# Designing a minibinder for a nucleotidyltransferase domain-containing protein

Target sequence: MGFKIGLAEKRKERLERELNRLVPEIIRLGVEKIILFGSLSSNEIHKASDIDLVVVQKTKKRFLERLDEFYNYLKPNVAVDIFVYTPEEFNGMKDRNSFIKYALNKGRIIYEK

Starting binder: MSEREKLEAELAELREELKEIRAYFRANGLPEDGVPKKKQFIFIYEAEELTKMRIEEIERKLQ

Folding the sequences together gives this model.
């Protein structure tokens, strides 16, 4: 239906605009890699769709603490899920962790240092 | 501080963090060491796995 299609396109445009704003800010925090996955990567957009990111960052912070830093800095305007791994964690887990494998298989690298 | 003292302090903090994560699991009816069945739980299961991995690493260093 025309309205239904138009709403999905409007949501996609909003998500893309926010992603374009976020990526430079994430890079400014100092990261090695950004992987986009989820609905924006698969182009399966609906009104509740969000931005899903895996970020690889050299950090000494614990996993739960990393999200606070990113969220407080980025202040996203849409729903954004950000999963931050160190290079050691990412490389050590990517062959066995089902979530990371999913993100690599269904997503795409949008930044690599 | 000595390297050993730093590792022991981190280990204590990680053990408390793991307890908090597992309290969240109990409050939400989620099994420990499981896989998330809903997107909303992915983050906390990743937190459990990474916390456990660091604990095990430190325990090996302290042997």
């Amino acid at each position: 239906m025309g309205f239904k299609i138009g709403l999905a396109e409007k949501r996609k445009e909003r998500l893309e605009r926010e992603l374009n704003r976020l990526v430079p800010e994430i890079i400014r925090l100092g990261v090695e890699k950004i992987i986009l996955f989820g609905s924006l990567s698969s182009n399966e957009i609906h009104k509740a769709s969000d931005i899903d990111l895996v970020v690889v960052q050299k950090t000494k912070k614990r996993f739960l603490e990393r999200l606070d830093e990113f969220y407080n800095y980025l202040k996203p305007n849409v729903a954004v899920d950000i999963f931050v791994y160190t290079p050691e964690e990412f490389n050590g887990m990517k062959d066995r962790n089902s979530f990371i494998k999913y993100a690599l298989n269904k997503g795409r690298i949008i930044y690599e240092k | 501080m000595s390297e050993r003292e730093k590792l022991e302090a981190e280990l204590a903090e990680l053990r408390e963090e793991l307890k908090e994560i597992r309290a969240y699991f109990r409050a939400n009816g989620l099994p420990e060491d499981g896989v998330p069945k809903k997107k909303q739980f992915i983050f906390i299961y990743e937190a459990e796995e990474l916390t456990k991995m660091r604990i095990e690493e430190i325990e090996r260093k302290l042997q």

All structures and effects here are computed, not measured, and come from comparing predicted interfaces.

## Around target R62 and L64

Problem: What does the swap E17Q, in the binder's first helix, do?

Solution: The design ranks far worse. E17 forms a salt bridge with target R62 and rests against L64, whereas the variant cannot be placed reliably. Glutamine is similar in size but neutral, which suggests that the charge matters.

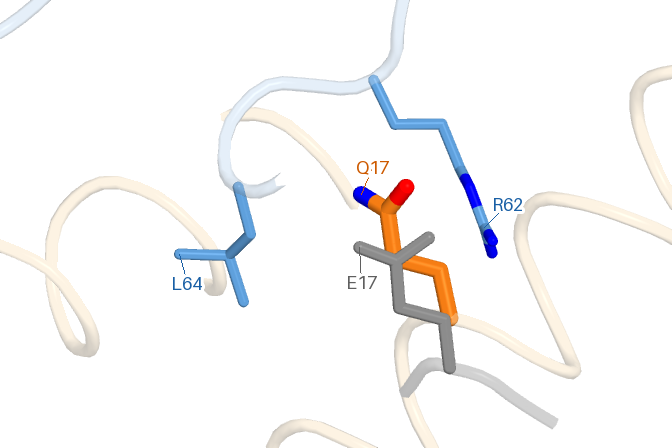
E17Q near target R62 and L64, with the old side chain gray, the new one orange and target residues blue. Here and below, any dashes link polar atoms that lie close in one sampled model; the text follows the consensus of the predictions, so the two can differ.

Problem: How does A47E, in the second helix, fare?

Solution: By the model, it is far less likely to bind. A47 fits against target F63 and L64, and with glutamate no dependable binding position emerges. This greasy spot probably cannot accommodate a larger, charged group.

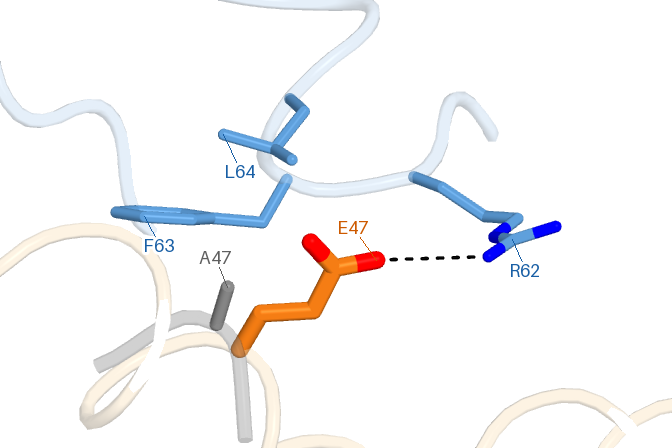
A47E beside target R62, F63 and L64.

Problem: What happens with E17M and K39R, one in each helix?

Solution: The modelled interaction gets much weaker. M17 touches target R62 but cannot form a salt bridge. R39 keeps the lysine's bridges to target D52 and D81, loses D50, meets I45 and A48, and hydrogen-bonds to S49. Lost charge pairing at either position could be responsible.

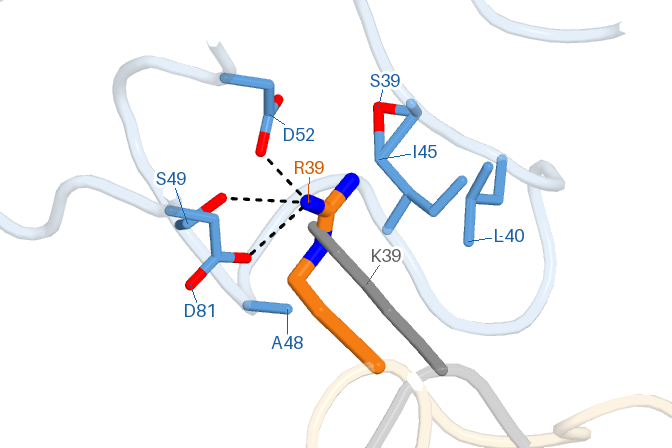
K39R among target I45, A48, S49, D52 and D81.

## The second helix and its neighbours

Problem: What follows from L50S in the second helix?

Solution: It ranks better and becomes the best design so far. L50 lies against target F63, Y85, E89 and M93. Serine keeps F63 and hydrogen-bonds to E89, so a small polar group seems to suit this partly charged spot. Binder M53 also gains target E89 and G92, while binder F43 trades F63 for D81.

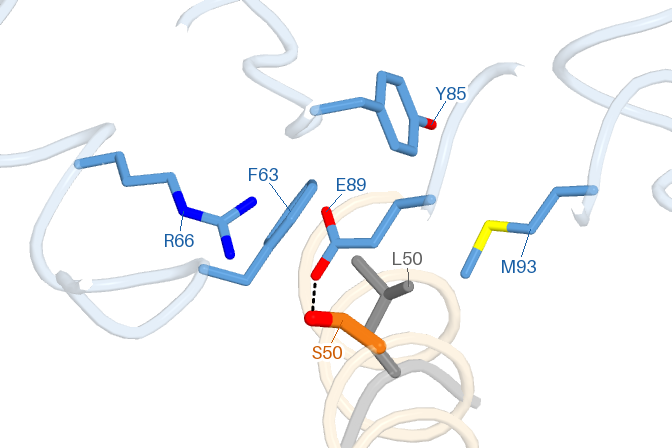
L50S with target F63, Y85, E89 and M93.

Problem: With S50 in place, what does L14F do in the first helix?

Solution: The modelled interaction gets weaker. Leucine and phenylalanine both lean on target R62, so the contacts do not explain the drop.

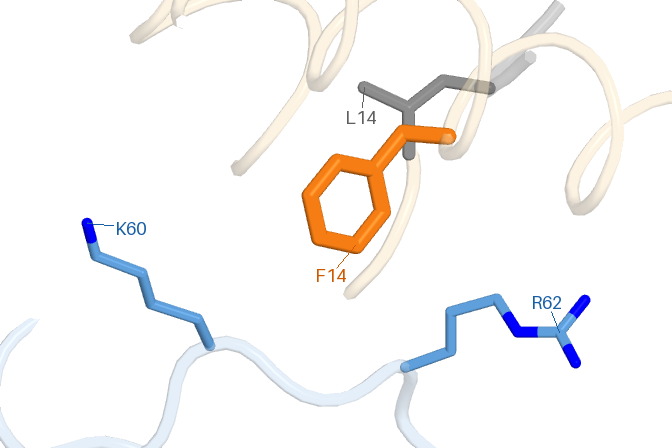
L14F near target K60 and R62.

Problem: How do E17D and A47L fare together across the two helices?

Solution: The pair ranks far worse, and the binder's placement becomes uncertain. Aspartate keeps the charge but may be too short to reach target R62. Leucine may crowd target F63 and L64, where alanine fits. This step cannot separate the two effects.

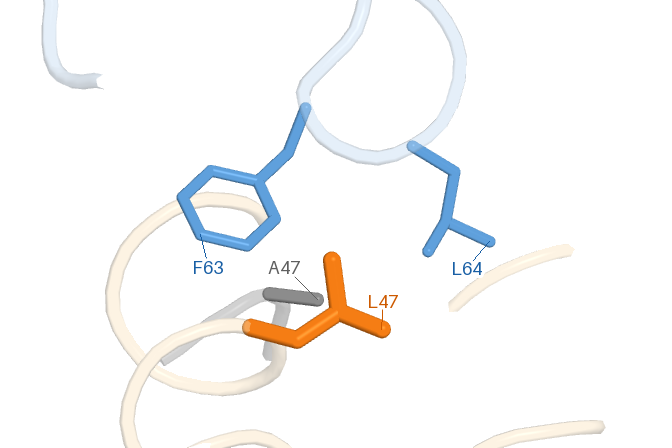
A47L beside target F63 and L64.

Problem: What comes of F43R with M53W, both in the second helix?

Solution: The ranking is essentially unchanged, and neither swap is kept. Like phenylalanine, R43 touches target L67 and F83. It gives up I82 but hydrogen-bonds to Y71 and forms a salt bridge with D81. W53 adds target E88 to methionine's contacts with E89, G92 and M93. Binder E56 takes over from E49 in pairing with target R96. Gains and losses may cancel.

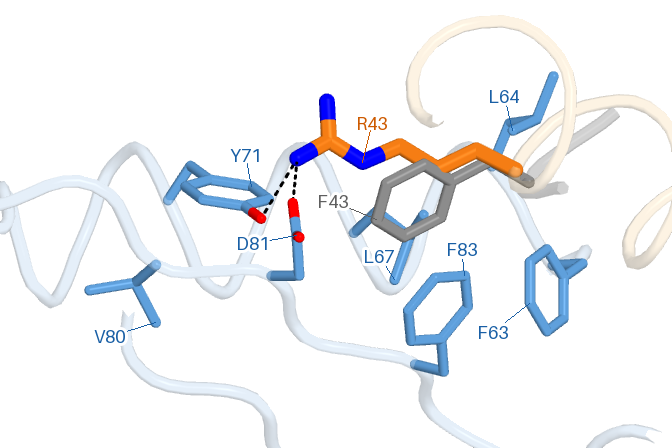
F43R among target L67, Y71, D81 and F83.

## Charged and polar positions

Problem: What does reversing a charge in the first helix with E13K do?

Solution: The design ranks about the same, and E13 stays. Its salt bridge to target R62 disappears and lysine finds no lasting partner, while binder T51 gains a hydrogen bond to R62. This bridge appears dispensable.

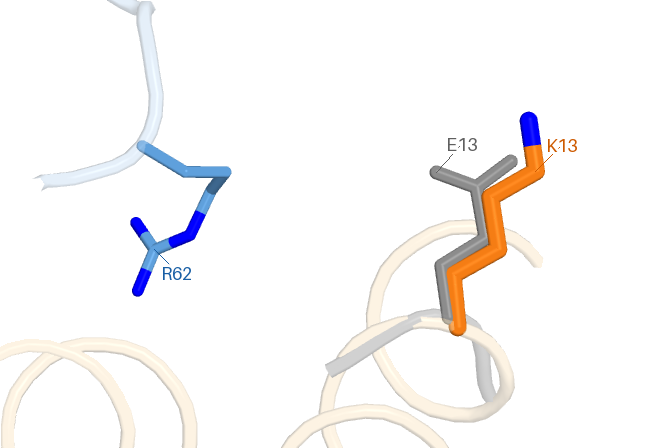
E13K near target R62.

Problem: What if the helices carry E17I and K39A?

Solution: Binding becomes far less likely, by the model, and no reliable arrangement is found. These nonpolar side chains cannot replace the salt bridges from E17 to target R62 or from K39 to target D50, D52 and D81. The individual cost of K39A remains unknown.

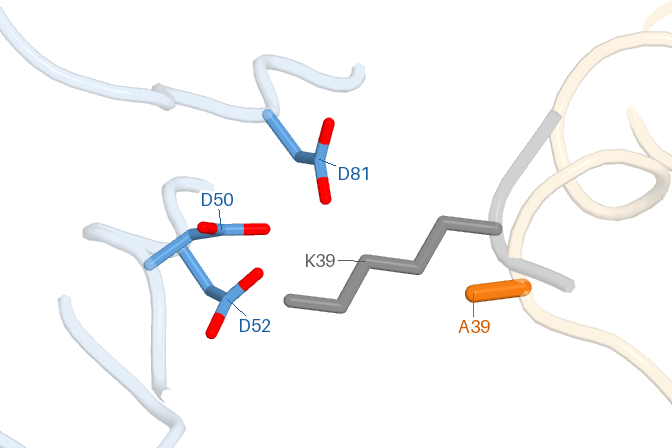
K39A, overlaid on the earlier design's pose, with target D50, D52 and D81.

Problem: How does the second helix take E49N with S50N?

Solution: The result ranks far worse, with no trustworthy placement. E49 touches target M93 and pairs with R96, a salt bridge that neutral asparagine cannot make. S50 sits against target F63 and hydrogen-bonds to E89, where asparagine may fit poorly. Either swap could account for the drop.

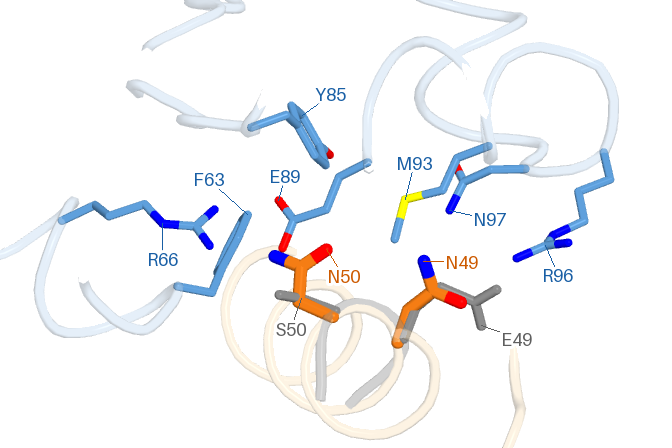
S50N and E49N, overlaid on the earlier design's pose, near target F63, E89, M93 and R96.

## Side-chain size along both helices

Problem: What is the effect of M53V, late in the second helix?

Solution: The modelled interaction gets weaker. Methionine spans target E89, G92 and M93, while valine reaches only M93. It is probably too short to cover this surface.

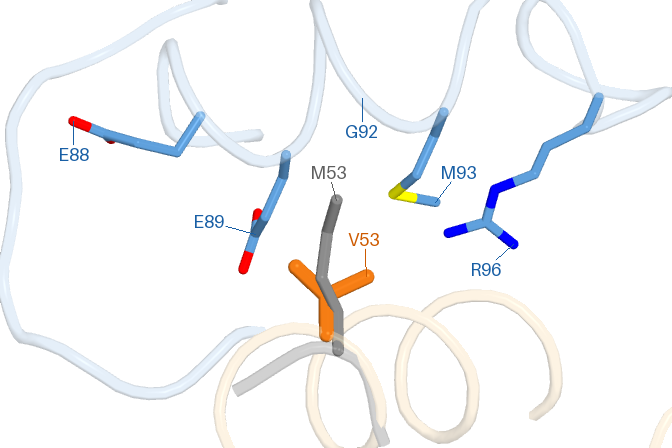
M53V facing target E89, G92 and M93.

Problem: How does E17W fare in the first helix?

Solution: It ranks far worse, and the model cannot settle on where the binder sits. Tryptophan brings bulk but no negative charge, so it presumably cannot replace the pairing with target R62.

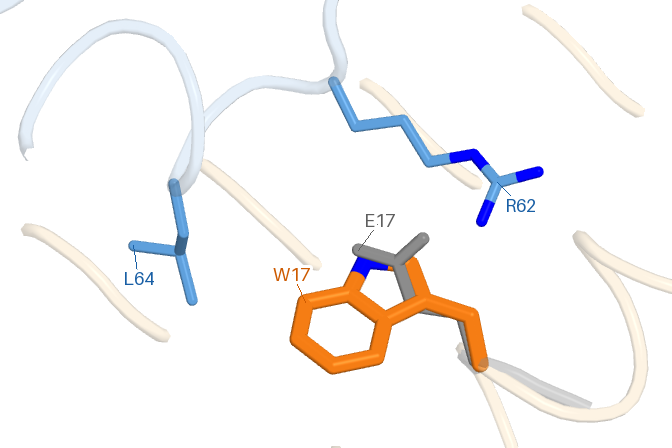
E17W, overlaid on the earlier design's pose, near target R62 and L64.

Problem: What do E13R in the first helix and I42V in the second do together?

Solution: This variant is less likely to bind, by the model. R13 replaces a salt bridge with a positive charge close to target R62. V42 touches target F83 and F99, as isoleucine does, but is smaller. Since E13K was tolerated, looser packing is a plausible cause, though arginine may also repel R62 where lysine did not.

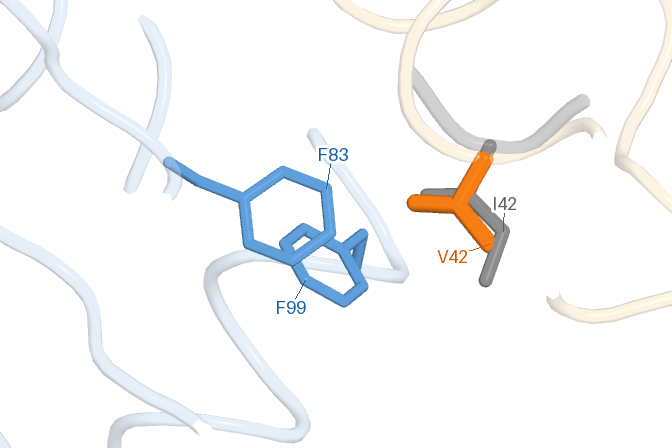
I42V against target F83 and F99.

Problem: What happens with E17F in the first helix?

Solution: The modelled interaction gets much weaker. The binder adopts a different orientation, with F17 against target F63, Y85 and E89 and no bridge to R62. That bridge may help hold the original arrangement.

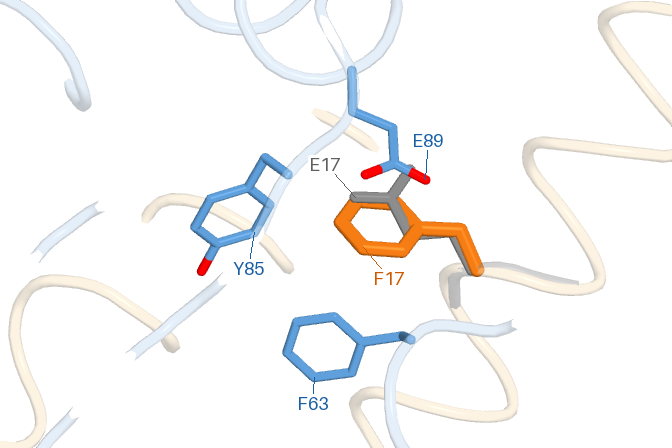
E17F with target F63, Y85 and E89, the old binder overlaid on the new pose.

## Near target F83 and G92

Problem: What comes of pairing F43H with M53F in the second helix?

Solution: The pair ranks better, and both swaps join S50 in the best design so far. H43 keeps contact with target L67, D81 and F83, and its polar ring hydrogen-bonds to the backbone of I82. F53 covers target E89, G92 and M93 and extends to E88, plausibly because glycine leaves room for a flat ring. Binder E49 loses target M93 and R96, and binder E56 pairs with R96 instead. Neither swap can be credited alone.

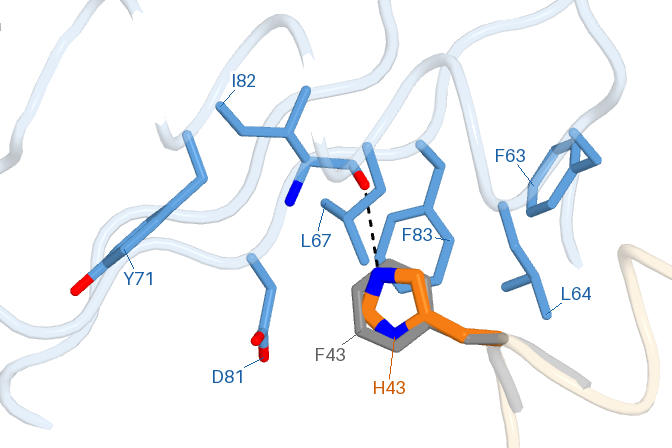
F43H among target L67, D81, I82 and F83.

Problem: From there, what does F53Q do in the same helix?

Solution: By the model, binding is far less likely, and the complex has no dependable arrangement. Polar glutamine is probably a poor substitute for the ring lying across target E88, E89, G92 and M93. Together with M53V, this points to a need for a large, mostly nonpolar side chain.

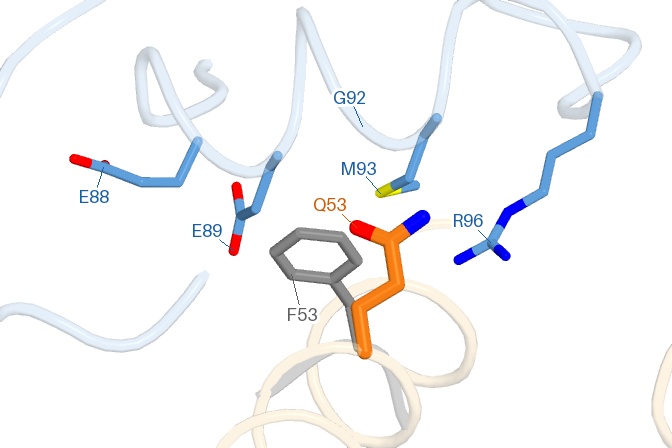
F53Q, overlaid on the earlier design's pose, near target E88, E89, G92 and M93.

## What the target wants

The best design overall carries F43H, L50S and M53F. It ranks far better than the start, and its interface is predicted with confidence.

Final binder: MSEREKLEAELAELREELKEIRAYFRANGLPEDGVPKKKQFIHIYEAEESTKFRIEEIERKLQ

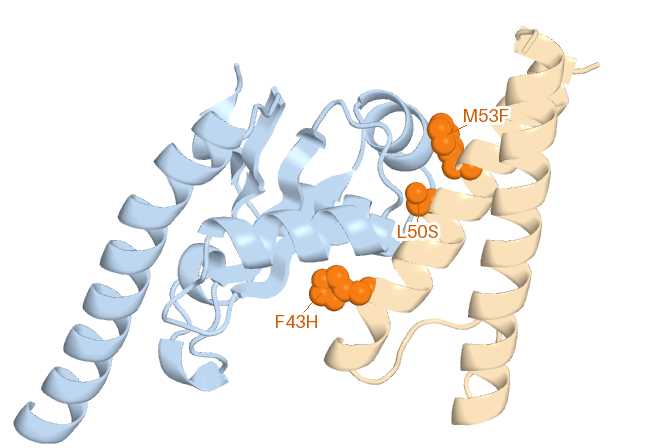
The final complex, with the target pale blue, the binder pale orange and side chains that differ from the start as orange spheres.

The predictions favor glutamate at binder position 17, facing target R62, with leucine beside it at 14. Every variant lacking E17 ranks far worse, whereas E13 is more forgiving. They also favor keeping binder K39 against target D50, D52 and D81, although it was never changed alone.

Along the second helix, the preferred design has isoleucine at 42 against target F83 and F99, histidine at 43 bonding to the I82 backbone, and small alanine at 47 against F63 and L64. Serine at 50 hydrogen-bonds to target E89, and phenylalanine at 53 covers G92 and M93. Binder E46, never varied, hydrogen-bonds to target Y85 and N97, while binder T51 and E56 engage R62 and R96 respectively.

The predictions argue against removing the charge at binder position 17, enlarging 47, placing phenylalanine at 14, or putting a short or polar side chain at 53.